Mutating a nanobody against a dinitrogenase cofactor biosynthesis protein

The target was a dinitrogenase iron-molybdenum cofactor biosynthesis domain-containing protein from the TACK group.

Target sequence: MRLAVPIDEDKGLDSIVSNVFARANKFIIIDLVDHDIKDYEIFDNEAKTFPHGAGPVAIKILIDRGVDTILAPEIGLGTRELIKEKGLKLYLIKPGKKVSEVIKEVF

Starting nanobody, the first template: QVQLVESGGGLVQVGGSLRLSCVVSGSISDLYSMGWYRQAPGKRREMVADIGEDGTAIYAGSVKGRFTISRDNAKKTSYLQMNNVKPEDTGVYYCRLHNGGTYWGQGTQVTVSS

In silico complex, binder last:
């Protein structure tokens, strides 16, 4: 699977899950196969700069990068519905934990 | 200006041991995450191990219990101790530095012979 997690500072796999999804500073995308992290990449989230509609923009950015799964803190109902509509999996997670810890907890 | 130099690769017999080193040079203030990846012929480059600033290590399941990643922050160096090596461990090993950007070494060949 190819999953995305919102983060604010790049510390690799030690990055801390952001309090927000669509307006997080960055995303980490992780390739996970059979409980193994095969690779990761981190990029700046351009959706955070949009005055309106950051949720749909963030989702489009992630889809265009081949994401099929989102791990996110609490997000609004409209964004959750759009994620479901696009056929993406969503796991709600607690902010403030290391990405590596959250991956182990969910998978 | 940031350069990563791997060393310690070579030929090793099945069941043997090998230690890889990666030295980071250049103007860099922080070493956040250091990792080791490998690429076998015809396969994608995949993570073997990753170690954060606080020493927390993550391993691929295929190497857990056999390989150990460590780092020496004063020397800006990461190490991969490879024990009980298997034929499937053969490949080019790359070190990775992640500190707001991603930097790769040139790679060092490890060949496990029976």
């Amino acid at each position: 699977m190819r999953l995305a997690v919102p983060i604010d500072e790049d510390k690799g796999l030690d990055s801390i899950v952001s309090n927000v999804f669509a307006r997080a500073n960055k995303f980490i995308i992780i390739d996970l196969v059979d409980h193994d992290i095969k690779d990761y990449e981190i990029f700046d989230n351009e959706a955070k700069t949009f005055p309106h509609g950051a949720g749909p923009v963030a989702i489009k950015i992630l889809i265009d990068r081949g994401v099929d799964t989102i791990l996110a803190p609490e997000i609004g109902l409209g964004t959750r519905e759009l994620i479901k509509e696009k056929g993406l999996k969503l796991y709600l997670i607690k902010p403030g934990k290391k990405v590596s810890e959250v991956i182990k907890e969910v998978f | 200006q940031v350069q990563l130099v791997e060393s310690g690769g070579g030929l090793v017999q099945v069941g043997g041991s090998l230690r890889l080193s990666c030295v980071v040079s250049g103007s860099i203030s922080d070493l956040y995450s250091m990792g080791w990846y490998r690429q076998a012929p015809g396969k994608r480059r995949e993570m073997v191990a990753d170690i954060g600033e606080d020493g927390t290590a993550i391993y691929a399941g295929s190497v857990k219990g056999r390989f150990t990643i460590s780092r020496d922050n004063a020397k800006k160096t990461s190490y991969l101790q490879m024990n009980n090596v298997k034929p499937e461990d053969t490949g080019v090993y790359y070190c990775r530095l992640h500190n707001g950007g991603t930097y790769w070494g040139q790679g060092t060949q490890v060949t496990v012979s029976s």

All structures and binding effects described here were computed, not measured at the bench.

Round 1 changed the nanobody's Y to S at position 32 in CDR1 and D to E at position 50 in CDR2. The pair was predicted to be tolerated, with binding about unchanged, so the template stayed. S32 still lay against target K11. The longer E50 kept touching target L13 and added hydrogen bonds to its backbone and to target Y40. Binder S33 gained a bond to target K11, while binder M47 lost its packing against target K38. The extra bonds brought no net benefit.

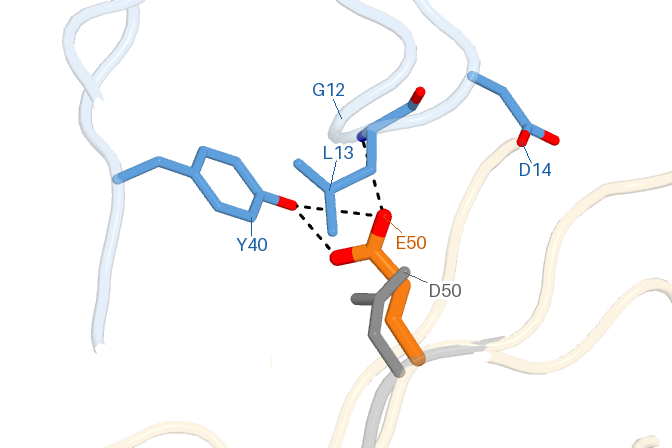
D to E at position 50, with the old side chain gray, the new one orange, and target G12, L13, D14 and Y40 blue. Throughout, dashed lines are the polar contacts of just the one model drawn; the text counts only contacts that most of the models share.

Round 2 tried G to Y at position 52 in CDR2, for a large predicted loss. G52 had only grazed target D14, and the variant could not be placed reliably on the target. Glycine has no side chain, so there may have been no room for a ring.

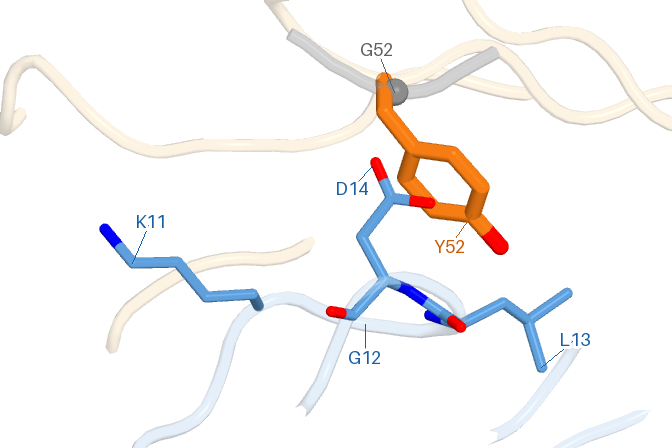
G to Y at position 52, overlaid on the template's pose, with target K11, G12, L13 and D14.

Round 3 combined Y to M at position 32 with G to R at position 52. The modelled interaction got much weaker, with no dependable binding mode. Arginine might have paired with target D14, but its bulk probably mattered more. Removing the Y32 ring from target K11 could also have contributed.

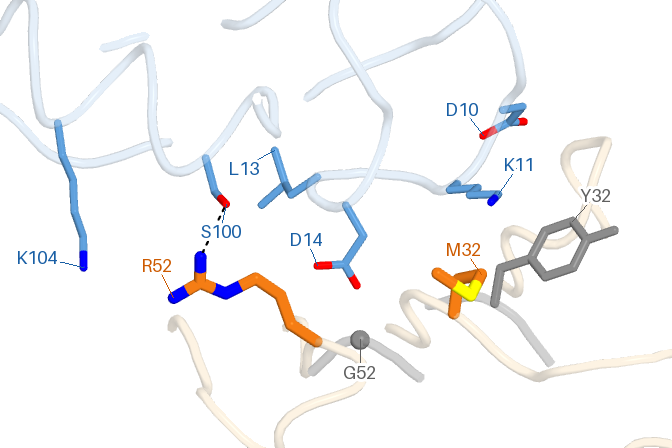
G to R at position 52 and Y to M at position 32, with target residues including K11, L13 and D14.

In round 4, S to F at position 33 in CDR1 and D to M at position 50 were predicted to be severely damaging. No convincing complex formed. S33 had sat close to target K11, G12 and Y40, and D50 against target L13, so two larger, nonpolar side chains may have crowded this patch.

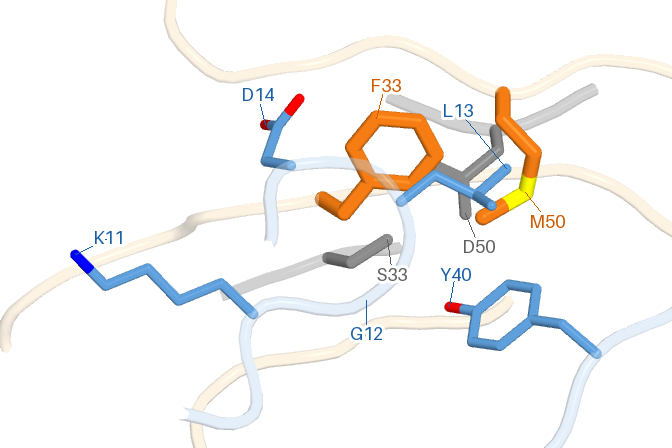
S to F at position 33 and D to M at position 50, with target K11, G12, L13, D14 and Y40.

Round 5 paired I to V at position 58 in CDR2 with H to L at position 98 in CDR3, and was predicted to weaken binding greatly. The nanobody's placement became uncertain. I58 had only brushed target L13 and S100, whereas H98 had hydrogen-bonded to target D10 and rested against G12, Y40 and I42. Leucine cannot make that bond, a plausible but unisolated cause.

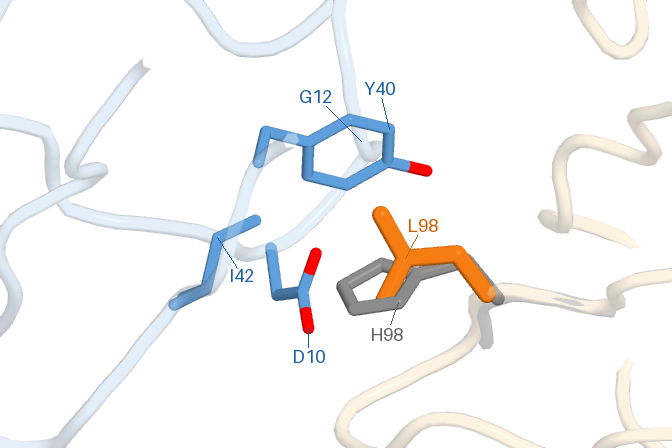
H to L at position 98, overlaid on the template's pose, with target D10, G12, Y40 and I42.

Round 6 tested G to N at position 52. The predicted loss was large, and no reliable pose remained. Even a modest polar side chain fared badly beside target D14, suggesting that the site needed glycine's small size or backbone freedom.

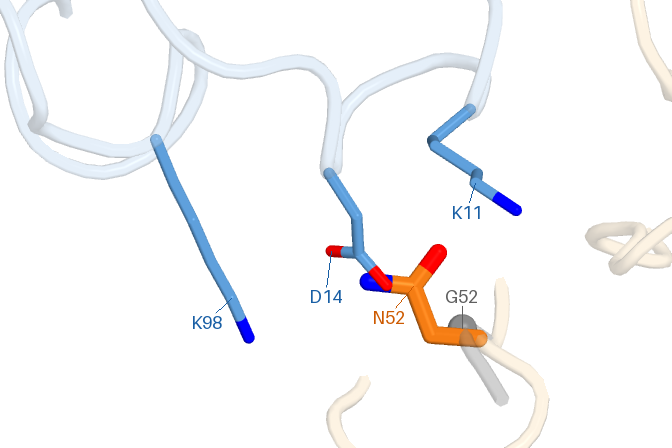
G to N at position 52, overlaid on the template's pose, with target K11, D14 and K98.

Round 7 made D to S at position 54 in CDR2 and R to P at position 96 in CDR3. Predicted binding fell sharply, leaving no credible complex. D54 had formed a salt bridge with target K98. R96 had formed another with target D39, while packing against target Y40 and bonding to its backbone. Both charges were removed, and proline may also have distorted the binder's backbone.

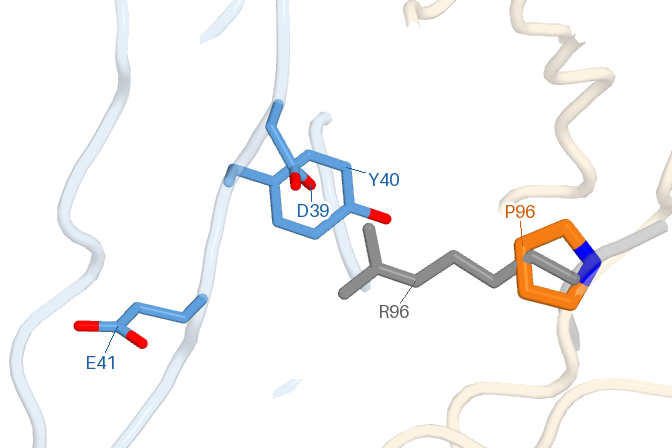
R to P at position 96, with target D39, Y40 and E41.

With S to V at position 33 and I to V at position 58 in round 8, the modelled interaction became far weaker. The pose was unresolved, and the faint original contacts hardly explained why. Losing the serine hydroxyl near target K11 was one possibility.

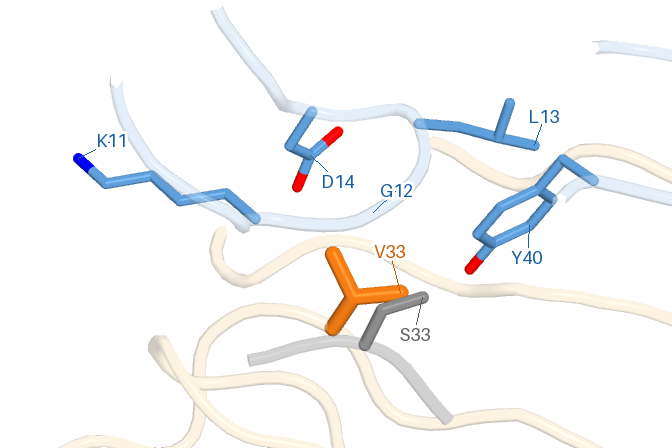
S to V at position 33, with target K11, G12, L13, D14 and Y40.

Round 9 introduced D to M at position 50 and Y to N at position 59, both in CDR2. They were predicted to be highly damaging, and gave no trustworthy pose. D50 had lain against target L13, while Y59 had skimmed target D36. Methionine at 50 had now appeared in two losses, though never alone.

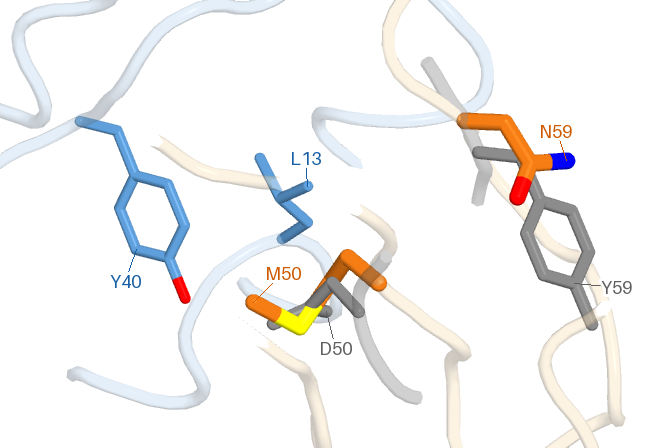
D to M at position 50 and Y to N at position 59, with target L13 and Y40.

Round 10 joined I to A at position 58 with G to V at position 100 in CDR3. A large predicted loss followed, with no settled pose. I58 had lightly touched target L13 and S100, and binder G100 target D10. Such marginal contacts explained little, so the binder's own shape may have suffered.

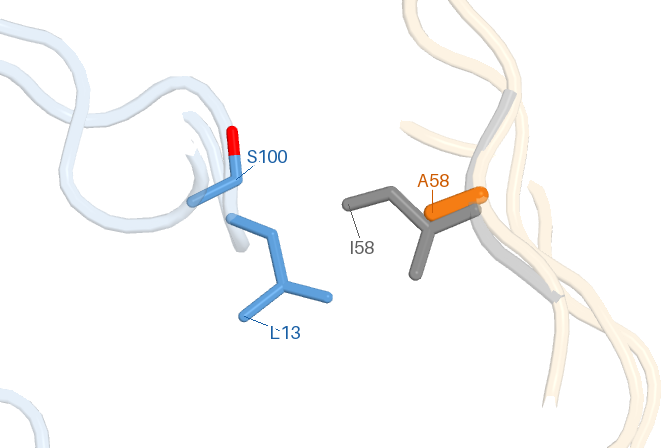
I to A at position 58, overlaid on the template's pose, with target L13 and S100.

Round 11, still on the starting template, tried L to G at position 31 in CDR1 and T to K at position 56 in CDR2. The pair was predicted to strengthen binding and was carried forward. Neither old residue had held a steady contact. G31 now grazed target K11 and K56 grazed target E101, while binder Y32 stopped packing against target K11. Attraction between lysine and glutamate may have helped, but the contacts gave no clear explanation.

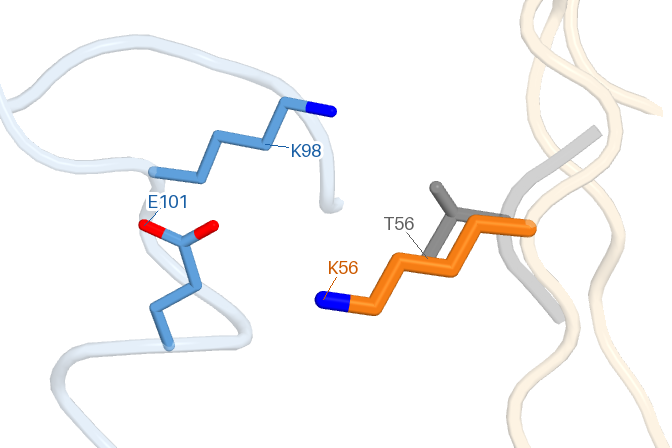
T to K at position 56, with target K98 and E101.

Round 12 changed H to S at position 98. The modelled interaction got stronger, making this the template. Histidine had bonded to target D10 and packed against D10, Y40 and I42, whereas serine simply hydrogen-bonded to target Y40. Binder I58 eased off target L13, but new hydrogen bonds involving backbone atoms linked binder S33 to target K11, binder E53 to target D14 and binder G100 to target D10. The change seemingly let the surrounding loops settle differently.

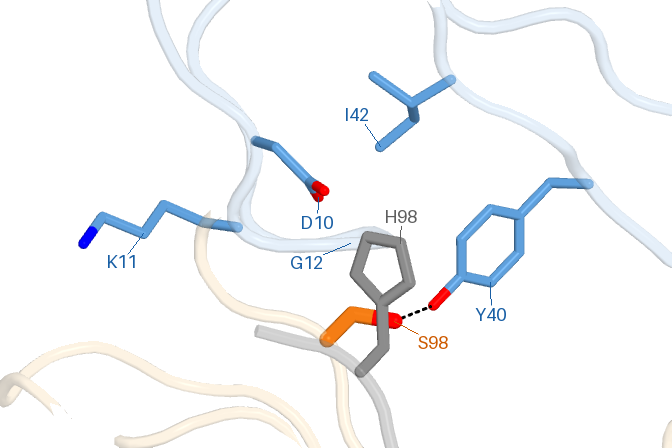
H to S at position 98, with target D10, K11, G12, Y40 and I42.

In round 13, S to N at position 33 and D to N at position 54 were predicted to weaken binding severely. The complex could not be modelled with confidence. S33 had bonded to the backbone of target K11, where asparagine may have been too long, and neutral N54 could not keep the salt bridge to target K98.

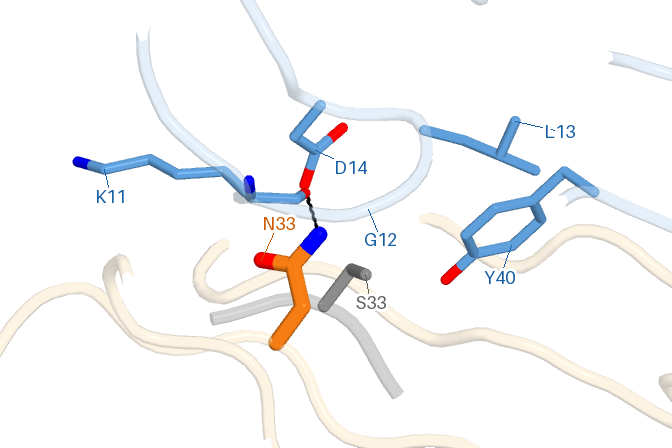
S to N at position 33, with target K11, G12, L13, D14 and Y40.

Round 14 combined D to I at position 30 in CDR1 with N to Q at position 99 in CDR3, a predicted loss that left the template unchanged. Both old residues had hydrogen-bonded to target K11, D30 through its backbone. I30 made no lasting contact, Q99 merely brushed target D10, and binder S33 lost its bond too. The looser hold on target K11 was the likely cost.

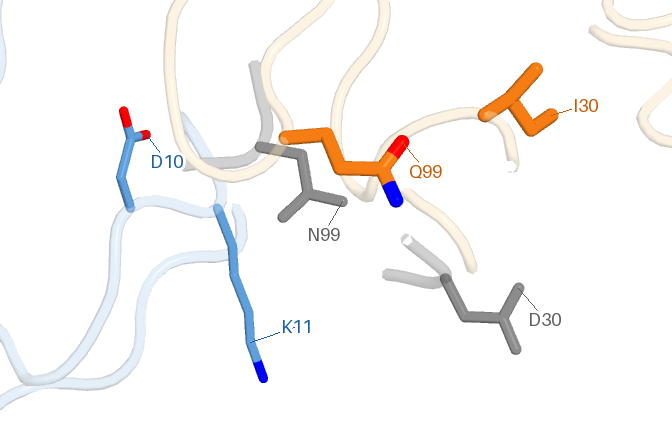
N to Q at position 99 and D to I at position 30, with target D10 and K11.

Round 15 made S to T at position 33 and E to S at position 53 in CDR2. Together they were predicted to be advantageous, and both entered the template. T33 packed against target D14 in place of serine's bond to target K11, and S53 kept the backbone bond to target D14. Threonine's added methyl group or the removal of a negative charge near that aspartate could have been responsible.

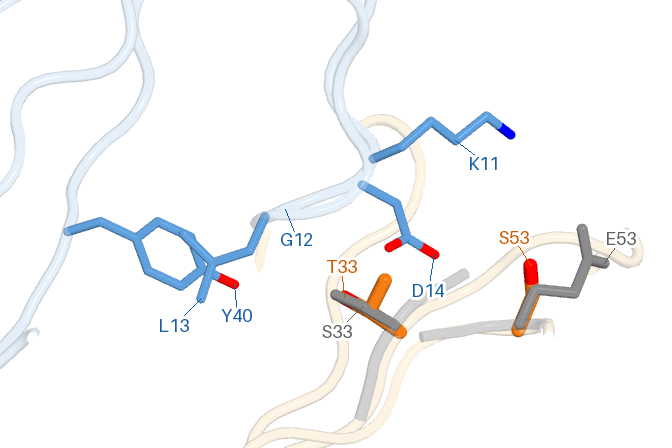
S to T at position 33 and E to S at position 53, with target K11, G12, L13, D14 and Y40.

Round 16 brought S to Q at position 98 and G to N at position 100. The result was a predicted gain, and both were kept. Q98 traded serine's bond to target Y40 for one to target D10, and packed against D10, G12 and Y40. N100 retained the backbone pairing with target D10 and added another backbone bond to it. Binder E46 also packed against target K38. These contacts apparently outweighed binder D54 approaching the like-charged target D14.

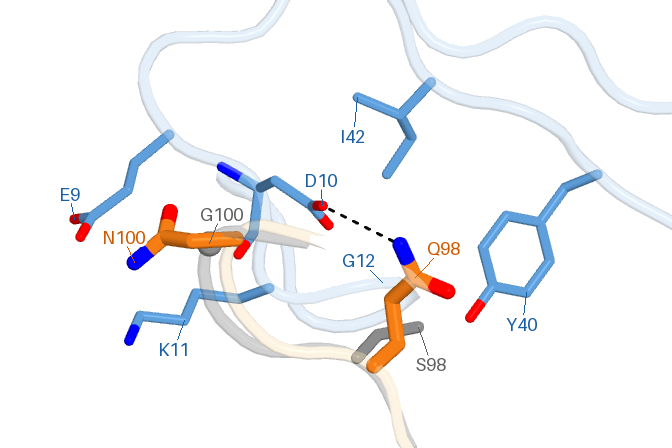
S to Q at position 98 and G to N at position 100, with target residues including D10, G12 and Y40.

Round 17 tested I to P at position 58 and N to D at position 99. The modelled interaction got much weaker, and neither was kept. P58 still grazed target L13, but D99 lost asparagine's bond to target K11. Binder N100 lost its backbone pairing with target D10, and binder T33 its packing against target D14. A bond from T33 to target K11 and a salt bridge from binder K56 to target E101 did not compensate. Target D10 may have repelled the new aspartate, or proline may have strained CDR2.

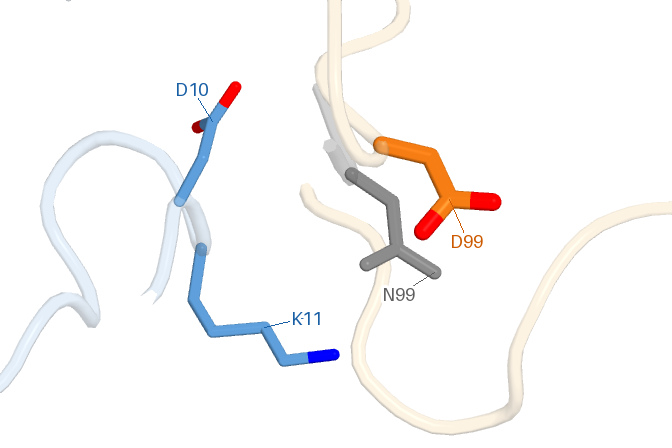
N to D at position 99, with target D10 and K11.

The best design came from round 16 and carried G31, T33, S53, K56, Q98 and N100. It was predicted to bind far more strongly than the start, with a confidently modelled interface.

Final sequence: QVQLVESGGGLVQVGGSLRLSCVVSGSISDGYTMGWYRQAPGKRREMVADIGSDGKAIYAGSVKGRFTISRDNAKKTSYLQMNNVKPEDTGVYYCRLQNNGTYWGQGTQVTVSS

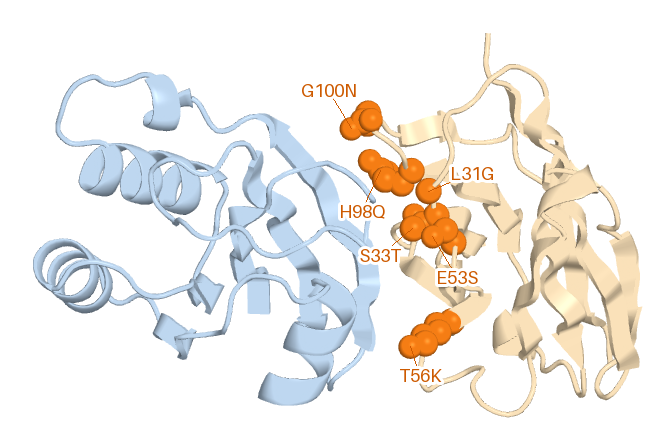
The whole final complex, with the target pale blue, the binder pale orange and the mutated side chains as orange spheres.

Overall, the predictions favored a binder that complemented the charges on the target's strands. Binder R44 paired with target D31 and D39, binder E46 with target K38, and binder R96 with target D39. Nonpolar binder M47 covered target L13, I37, K38 and Y40, and aromatic binder Y37 lay against target D39. Of these, only R96 was ever mutated. At the target loop from D10 to D14, the predictions favored backbone hydrogen bonds and neutral polar side chains: a small hydroxyl-bearing residue at 33, serine at 53, glutamine or serine at 98, and asparagine at 99 and 100. They also favored keeping an acid at 54, opposite target K98.

The clearest thing to avoid was replacing glycine at 52. Phenylalanine, valine or asparagine at 33, methionine at 50, replacements for I58, proline at 96, leucine at 98 and glutamine or aspartate at 99 also accompanied predicted losses, but each came with a second mutation, so its own share remained uncertain.